The target was a bacterial thioesterase domain-containing protein.

Target sequence: MTPLDKINALKMPFAELKGVTFTEATLDRVVASMTVRPDLCTLNHTLHGGAIMALADSVGAAATVINLPEDAKGTTTVESKTNFIGGAKEGSTVVATATPIHRGRRTQVWQTRVETDDGKLVAVVTQTQLVL

Starting minibinder sequence: VSLDTARGFIDPSERYAVEVARLRDPEFGWSVDLVLVLDLSRADDGPTVKDAYAFPYELSDAEIDAVVDRVAAELDVDLREMTEAEMEAVLGDN

Folding the sequences together gives this model.
Amino acid sequence: MTPLDKINALKMPFAELKGVTFTEATLDRVVASMTVRPDLCTLNHTLHGGAIMALADSVGAAATVINLPEDAKGTTTVESKTNFIGGAKEGSTVVATATPIHRGRRTQVWQTRVETDDGKLVAVVTQTQLVL
Amino acid sequence: VSLDTARGFIDPSERYAVEVARLRDPEFGWSVDLVLVLDLSRADDGPTVKDAYAFPYELSDAEIDAVVDRVAAELDVDLREMTEAEMEAVLGDN
């Protein structure tokens, strides 16, 4: 079973609600895309900051899950920091890429870069996951 | 971005430990200190996290001492600082 198959088998409800599609997964890198639907946008027709944070949370959590120790019961987010850099227009696609900062027995730290599909930086998110 | 153990504490019965983990992002210029309260009673698998507290800045040594004192009071134990050798033995690589 590939890492991508493992992530897709999770059937993460909030990721599915937002329309997150995982497109790449290795132990060291998880990539997902999401269409910037109108219901994910601000009044200014740009991707909502909360939706950006929710996208990154889903991708970082998926990355954590496939990297959990065999005896772990799960994971939960203890801290997440978002640096908002730029916007993404309604109707565009954003790509979130998580790479590891730390993979320990008690915690994992993942950094997720959110970009437009033409490569413009939207946000950088660093999140700390507890290993339960 | 880096995560390092800044300080560690343990109770005399070796049931609980406290790890202060320090997350730094030099690109955006922020730090987070994580105070992890650890349960050592499940020794076969190493320490497990009982509680975690996040601070959106780097705690001073005095601030760390104050947080640890509050944790000690909540657990009804004494906590003493571990040496680096003890931290390596008890905490390992987080």

All structures and changes in binding described here were computed, not measured.

The first variant carried N94→R at the binder's C-terminus, where the asparagine hydrogen-bonded to target H102, R106 and T107. It ranked lower than the parent sequence and was dropped. No reliable bound structure emerged, but a long, positive arginine plausibly fitted poorly beside target R105 and R106.

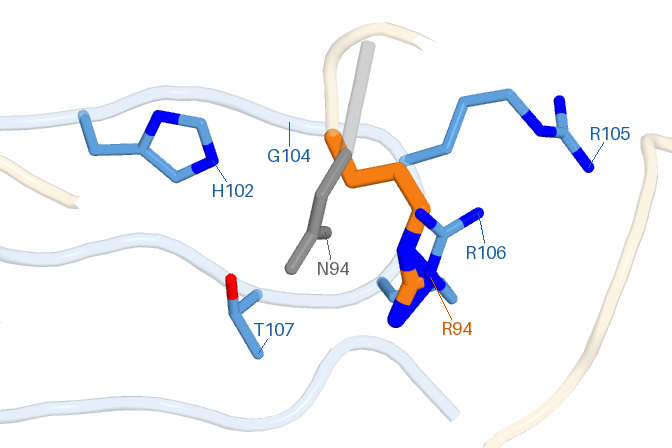
N94→R overlaid on the parent pose, with the old side chain in gray, the new in orange, and target H102 and G104 through T107 in blue. In every panel, a dashed line is a polar contact in that particular model; the text counts only contacts that most of the models share.

L36→G removed a binder strand side chain that only grazed target T107 and L130. The calculation disfavored it and could not place the binder with confidence. Such light contacts hardly explained the loss, though glycine may have loosened the binder's own sheet.

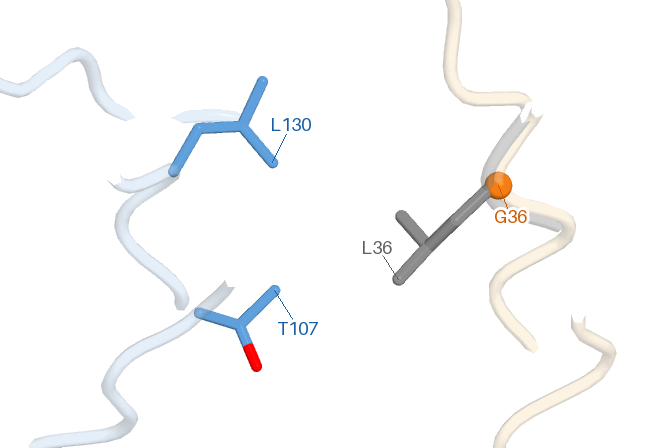
L36→G overlaid on the parent pose, with target T107 and L130.

On the same strand, V32→Q replaced a valine resting against target E79. This variant ranked higher and became the parent sequence. Glutamine kept the contact and added a hydrogen bond to E79, probably suiting the carboxylate better than a hydrocarbon could. Binder L34 also shifted from target T128 to V78.

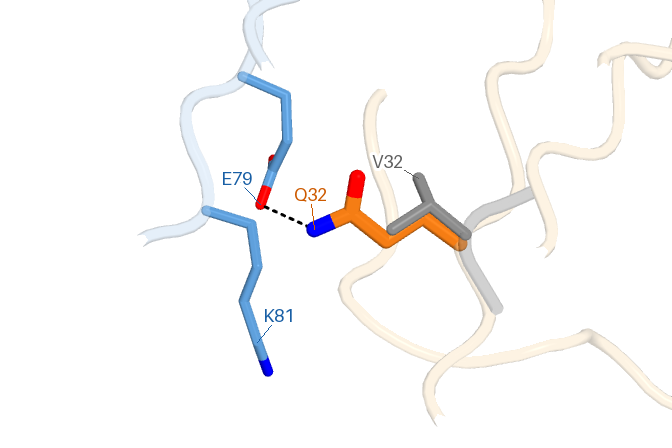
V32→Q with target E79 and K81.

A54→L enlarged a residue on the binder's fourth strand that brushed target V78 and E79. The ranking was about the same, so alanine stayed. Leucine leaned against E79, but binder Q32 lost its hydrogen bond there and L34 left target V78, perhaps cancelling any gain.

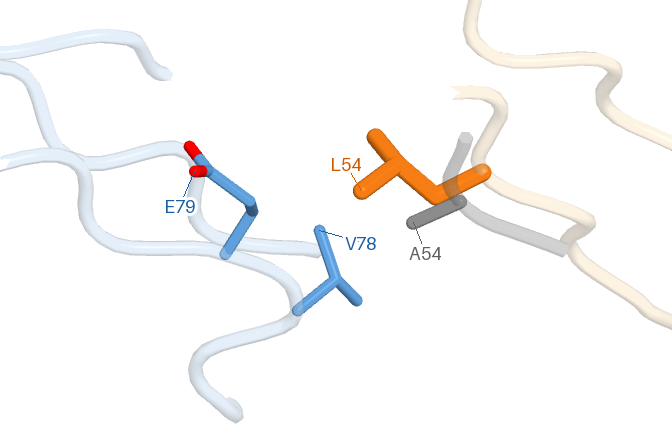
A54→L with target V78 and E79.

The next variant paired A21→Q, on the binder's second strand, with A43→E in a loop. Neither alanine had a lasting contact with the target. The pair was favored by the calculation, and both were kept. Q21 lay against target T107 and hydrogen-bonded to it, while E43 found no steady partner. Binder Q32 switched its hydrogen bond from target E79 to T128, and N94 lost bonds to the target backbone. The glutamine's reach toward a polar threonine seemed the likelier benefit, but neither substitution was tested alone.

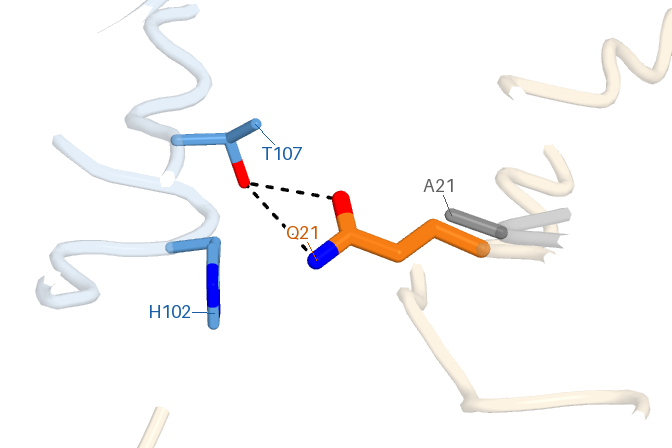
A21→Q with target H102 and T107.

L3→W, V49→S, A52→W and N94→D came together. Binder L3 had touched target H102, V49 had touched R106 and L130, and A52 had met L130, while N94 bonded to H102 and rested on R106. The combination ranked higher and became the parent sequence. W3 stayed on target H102 and W52 spanned V78 and L130, whereas S49 and D94 made only glancing contacts. The broad tryptophan rings may have outweighed the losses in the loops, although their individual effects were unresolved.

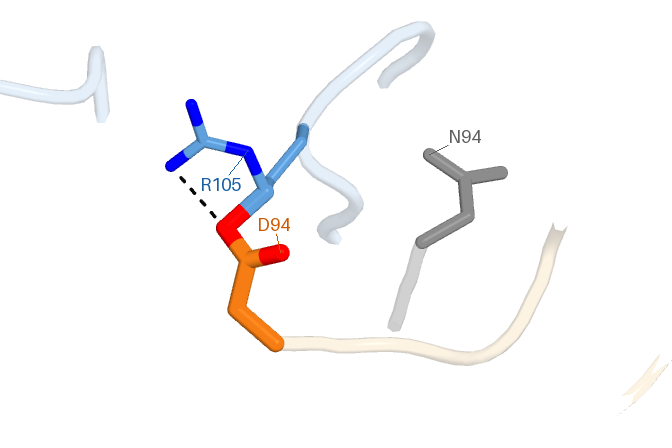
N94→D with target R105, the old binder overlaid on the new pose.

D94→N then reversed one of those substitutions, replacing an aspartate that scarcely reached target R105. The calculation favored the reversal, which was carried forward. Asparagine hydrogen-bonded to the backbone of target R105, R106 and T107 and to the T107 side chain, and binder D93 gained a salt bridge to R106. Its compact amide can both donate and accept hydrogen bonds, which likely suited this site better than either aspartate or arginine.

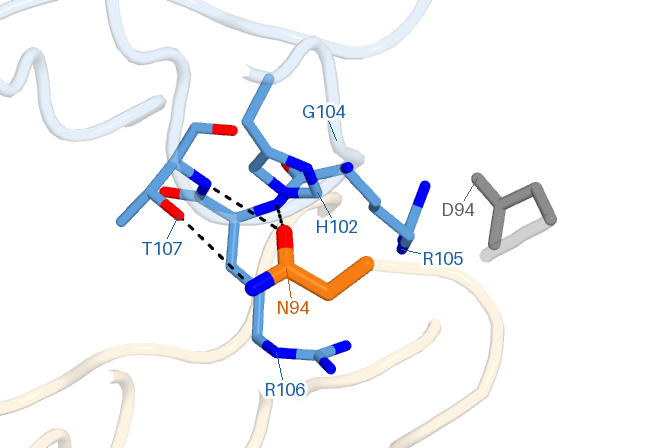
D94→N with target H102 and G104 through T107, the old binder overlaid on the new pose.

A54→G and P56→Y altered the binder's fourth strand and the following loop, where A54 skimmed target V78 and both residues skimmed E79. This variant ranked far lower. Neither new residue held a steady contact. Binder F55 settled onto target V78, E79 and T128, while W30 lost its hydrogen bond to target N83, and Q32 and L34 lost packing. Adding a glycine while removing a proline may have made the segment too flexible.

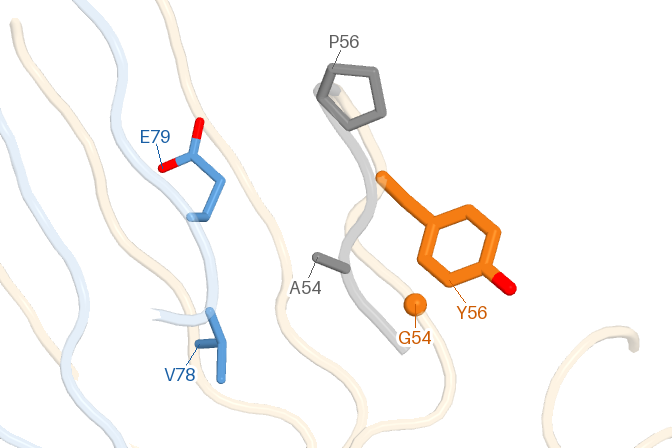
A54→G and P56→Y with target V78 and E79.

W3→S exchanged the binder tryptophan lying against target H102 for a small polar residue. It was strongly disfavored by the calculation. Serine still touched H102, but binder Q32 lost its hydrogen bond to target E79, and D93 its salt bridge to R106. A large ring probably covered the histidine in a way that serine could not.

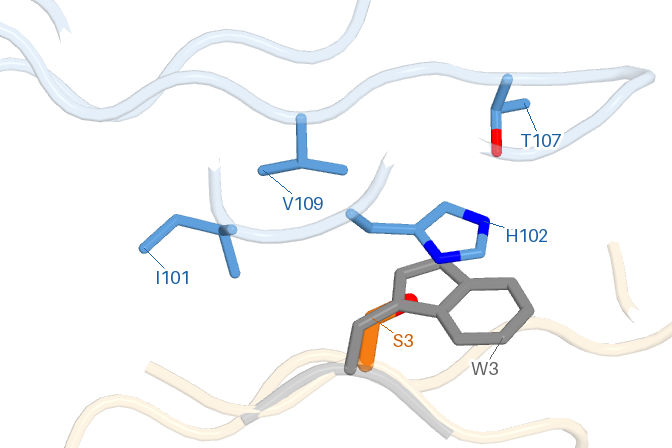
W3→S with target I101, H102, T107 and V109.

Another variant combined W3→I, Q32→A, L36→I and N94→R. In the parent sequence, W3 met target H102, Q32 bonded to E79, L36 rested on R106 and T107, and N94 bonded to R105 through T107. The set ranked far lower and yielded no dependable structure. Losing two hydrogen-bonding amides was a plausible cause, and N94→R had already been disfavored alone, but the effects could not be separated.

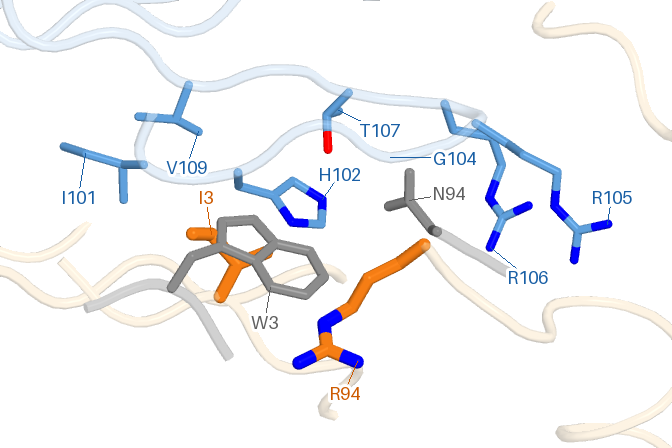
N94→R and W3→I with target I101, H102, G104 through T107, and V109.

W3→L, F28→L and W30→V made three binder aromatics aliphatic. W3 had covered target H102, F28 had nestled against N83, I85 and V124, and W30 had lain across K81 and T126 while hydrogen-bonding to N83. The calculation strongly disfavored the trio. L3 retained H102, but L28 packed only against V124 and V30 only against T126. New hydrogen bonds from the binder backbone to target K81 apparently could not make up for the lost rings.

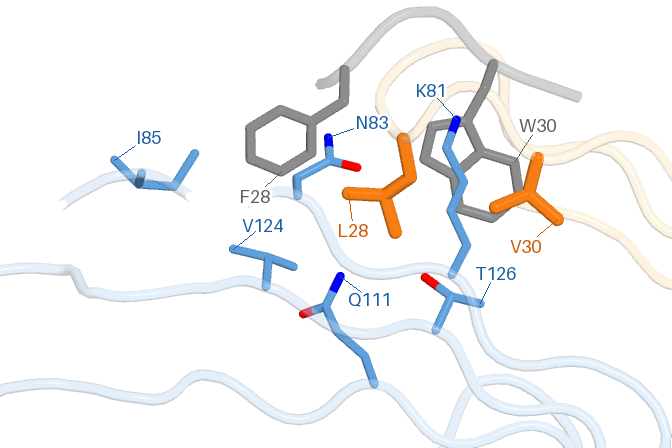
F28→L and W30→V with target K81, N83, I85, V124 and T126.

Next came L23→G, F28→L, Q32→M and F55→G. Binder L23 had contacted target V109, F28 the patch around I85, Q32 the E79 side chain, and F55 only the fringe of E79. The variant ranked far below the parent sequence, and its placement on the target was uncertain. Two strand glycines may have destabilized the sheet, and methionine could not donate glutamine's hydrogen bond.

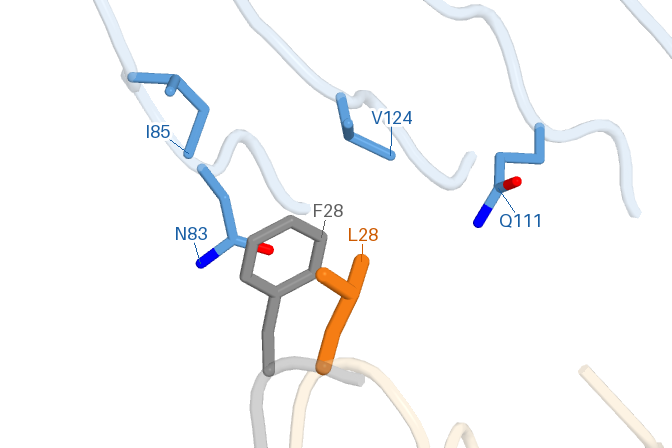
F28→L overlaid on the parent pose, with target N83, I85, Q111 and V124.

L23→V and W30→Y changed the binder leucine on target V109 and the tryptophan on K81, N83 and T126. This pair was disfavored by the calculation. V23 still reached V109, and Y30 kept K81 but hydrogen-bonded to T126 instead of N83. Binder Q32, D93 and N94 also lost polar contacts, suggesting that the smaller side chains altered the fit across the interface.

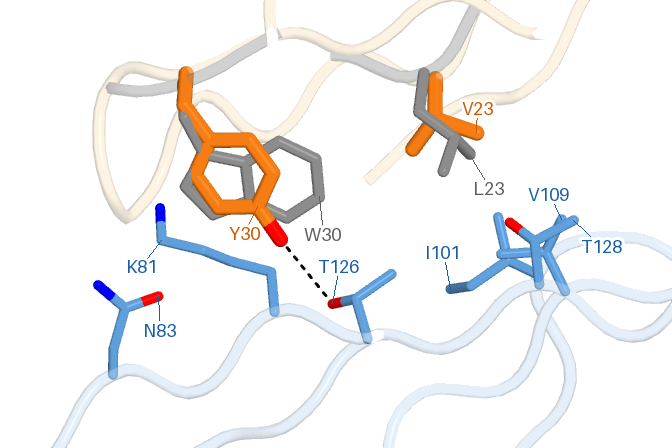
W30→Y and L23→V with target K81, N83, V109 and T126.

V1→I, S2→V, E19→Y and W52→Y were tried as a group. Binder V1 had touched target I101, S2 had no regular partner, E19 formed a salt bridge with R106, and W52 covered V78 and L130. The group ranked far lower, with no trustworthy complex to inspect. Removing the charge opposite R106 and shrinking the ring at binder position 52 could both have contributed.

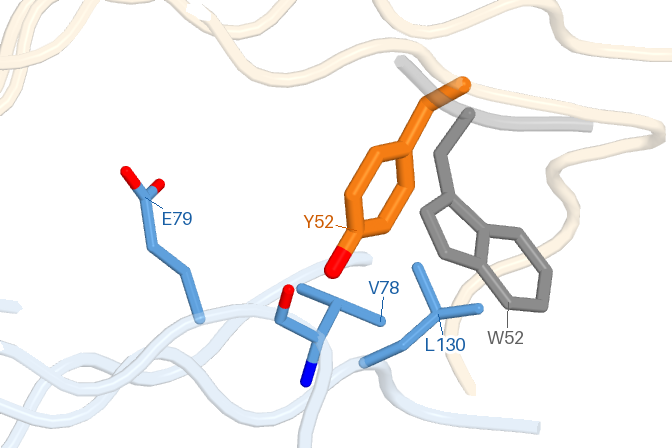
W52→Y overlaid on the parent pose, with target V78, E79 and L130.

L23→W, W30→R and D93→Y replaced the binder leucine on target V109, the tryptophan on K81, N83 and T126, and the aspartate paired with R105 and R106. The calculation heavily disfavored them and left the binding geometry unresolved. Crowding at V109, repulsion from K81 and lost salt bridges were all possible reasons.

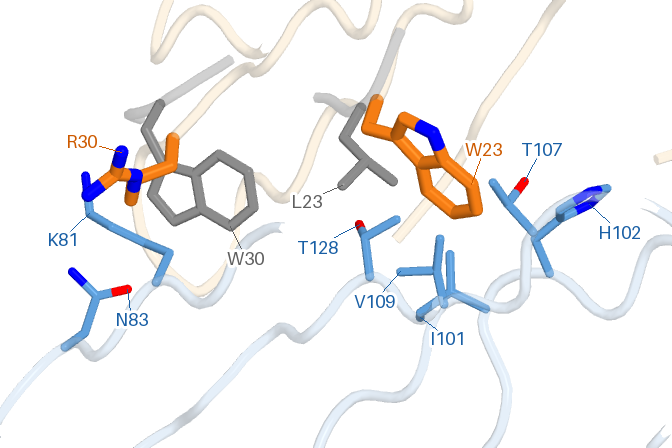
W30→R and L23→W overlaid on the parent pose, with target residues including K81, N83 and V109.

S49→A, D76→G and D78→P all fell in binder loops. S49 lightly brushed target R106 and L130, and neither aspartate consistently touched the target. The variant ranked higher, and all three substitutions were kept. None of the new residues made a steady contact, but binder P47 gained packing against target R105, and T48 against L132. The benefit may have come indirectly through loop shape, though the contacts did not show which substitution mattered.

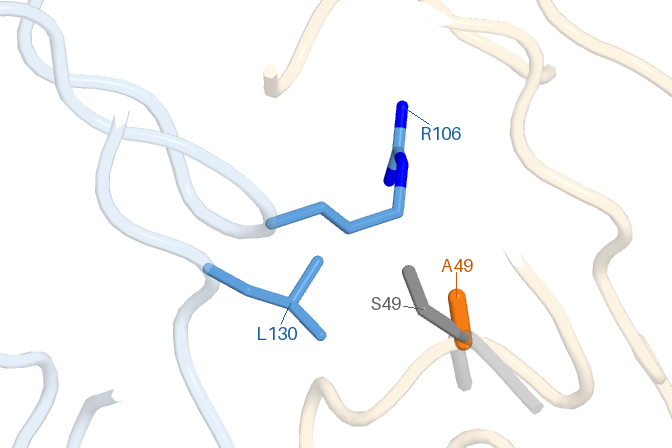
S49→A with target R106 and L130.

That variant was the best overall and ranked far higher than the start in predicted binding, with a confidently modelled interface. It carried L3→W, A21→Q, V32→Q, A43→E, V49→A, A52→W, D76→G and D78→P.

Final sequence: VSWDTARGFIDPSERYAVEVQRLRDPEFGWSQDLVLVLDLSREDDGPTAKDWYAFPYELSDAEIDAVVDRVAAELGVPLREMTEAEMEAVLGDN

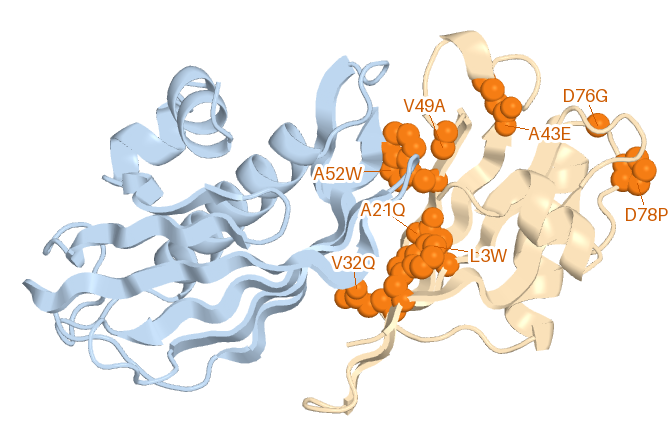
The final complex, with the target in pale blue, the binder in pale orange, and side chains that differ from the start as orange spheres.

The predictions favored a binder that laid large aromatics on the target's strands: W3 on target H102, F28 on I85 and V124, W30 across K81, N83 and T126, and W52 on V78 and L130, with leucine at position 23 covering V109. Of these, only position 3 was tested alone. Polar target residues were best met by amides, with binder Q32 at E79, N94 along R105 through T107 and, less certainly, Q21 at T107. The favored designs also kept binder E19 and D93 as acidic partners for the target's arginine-bearing loop.

The calculations argued against a charged residue at binder position 94, serine at position 3 and glycine in the strands. On the weaker evidence of combined substitutions, they also argued against shrinking the other interface aromatics or removing the acids that faced target R105 and R106.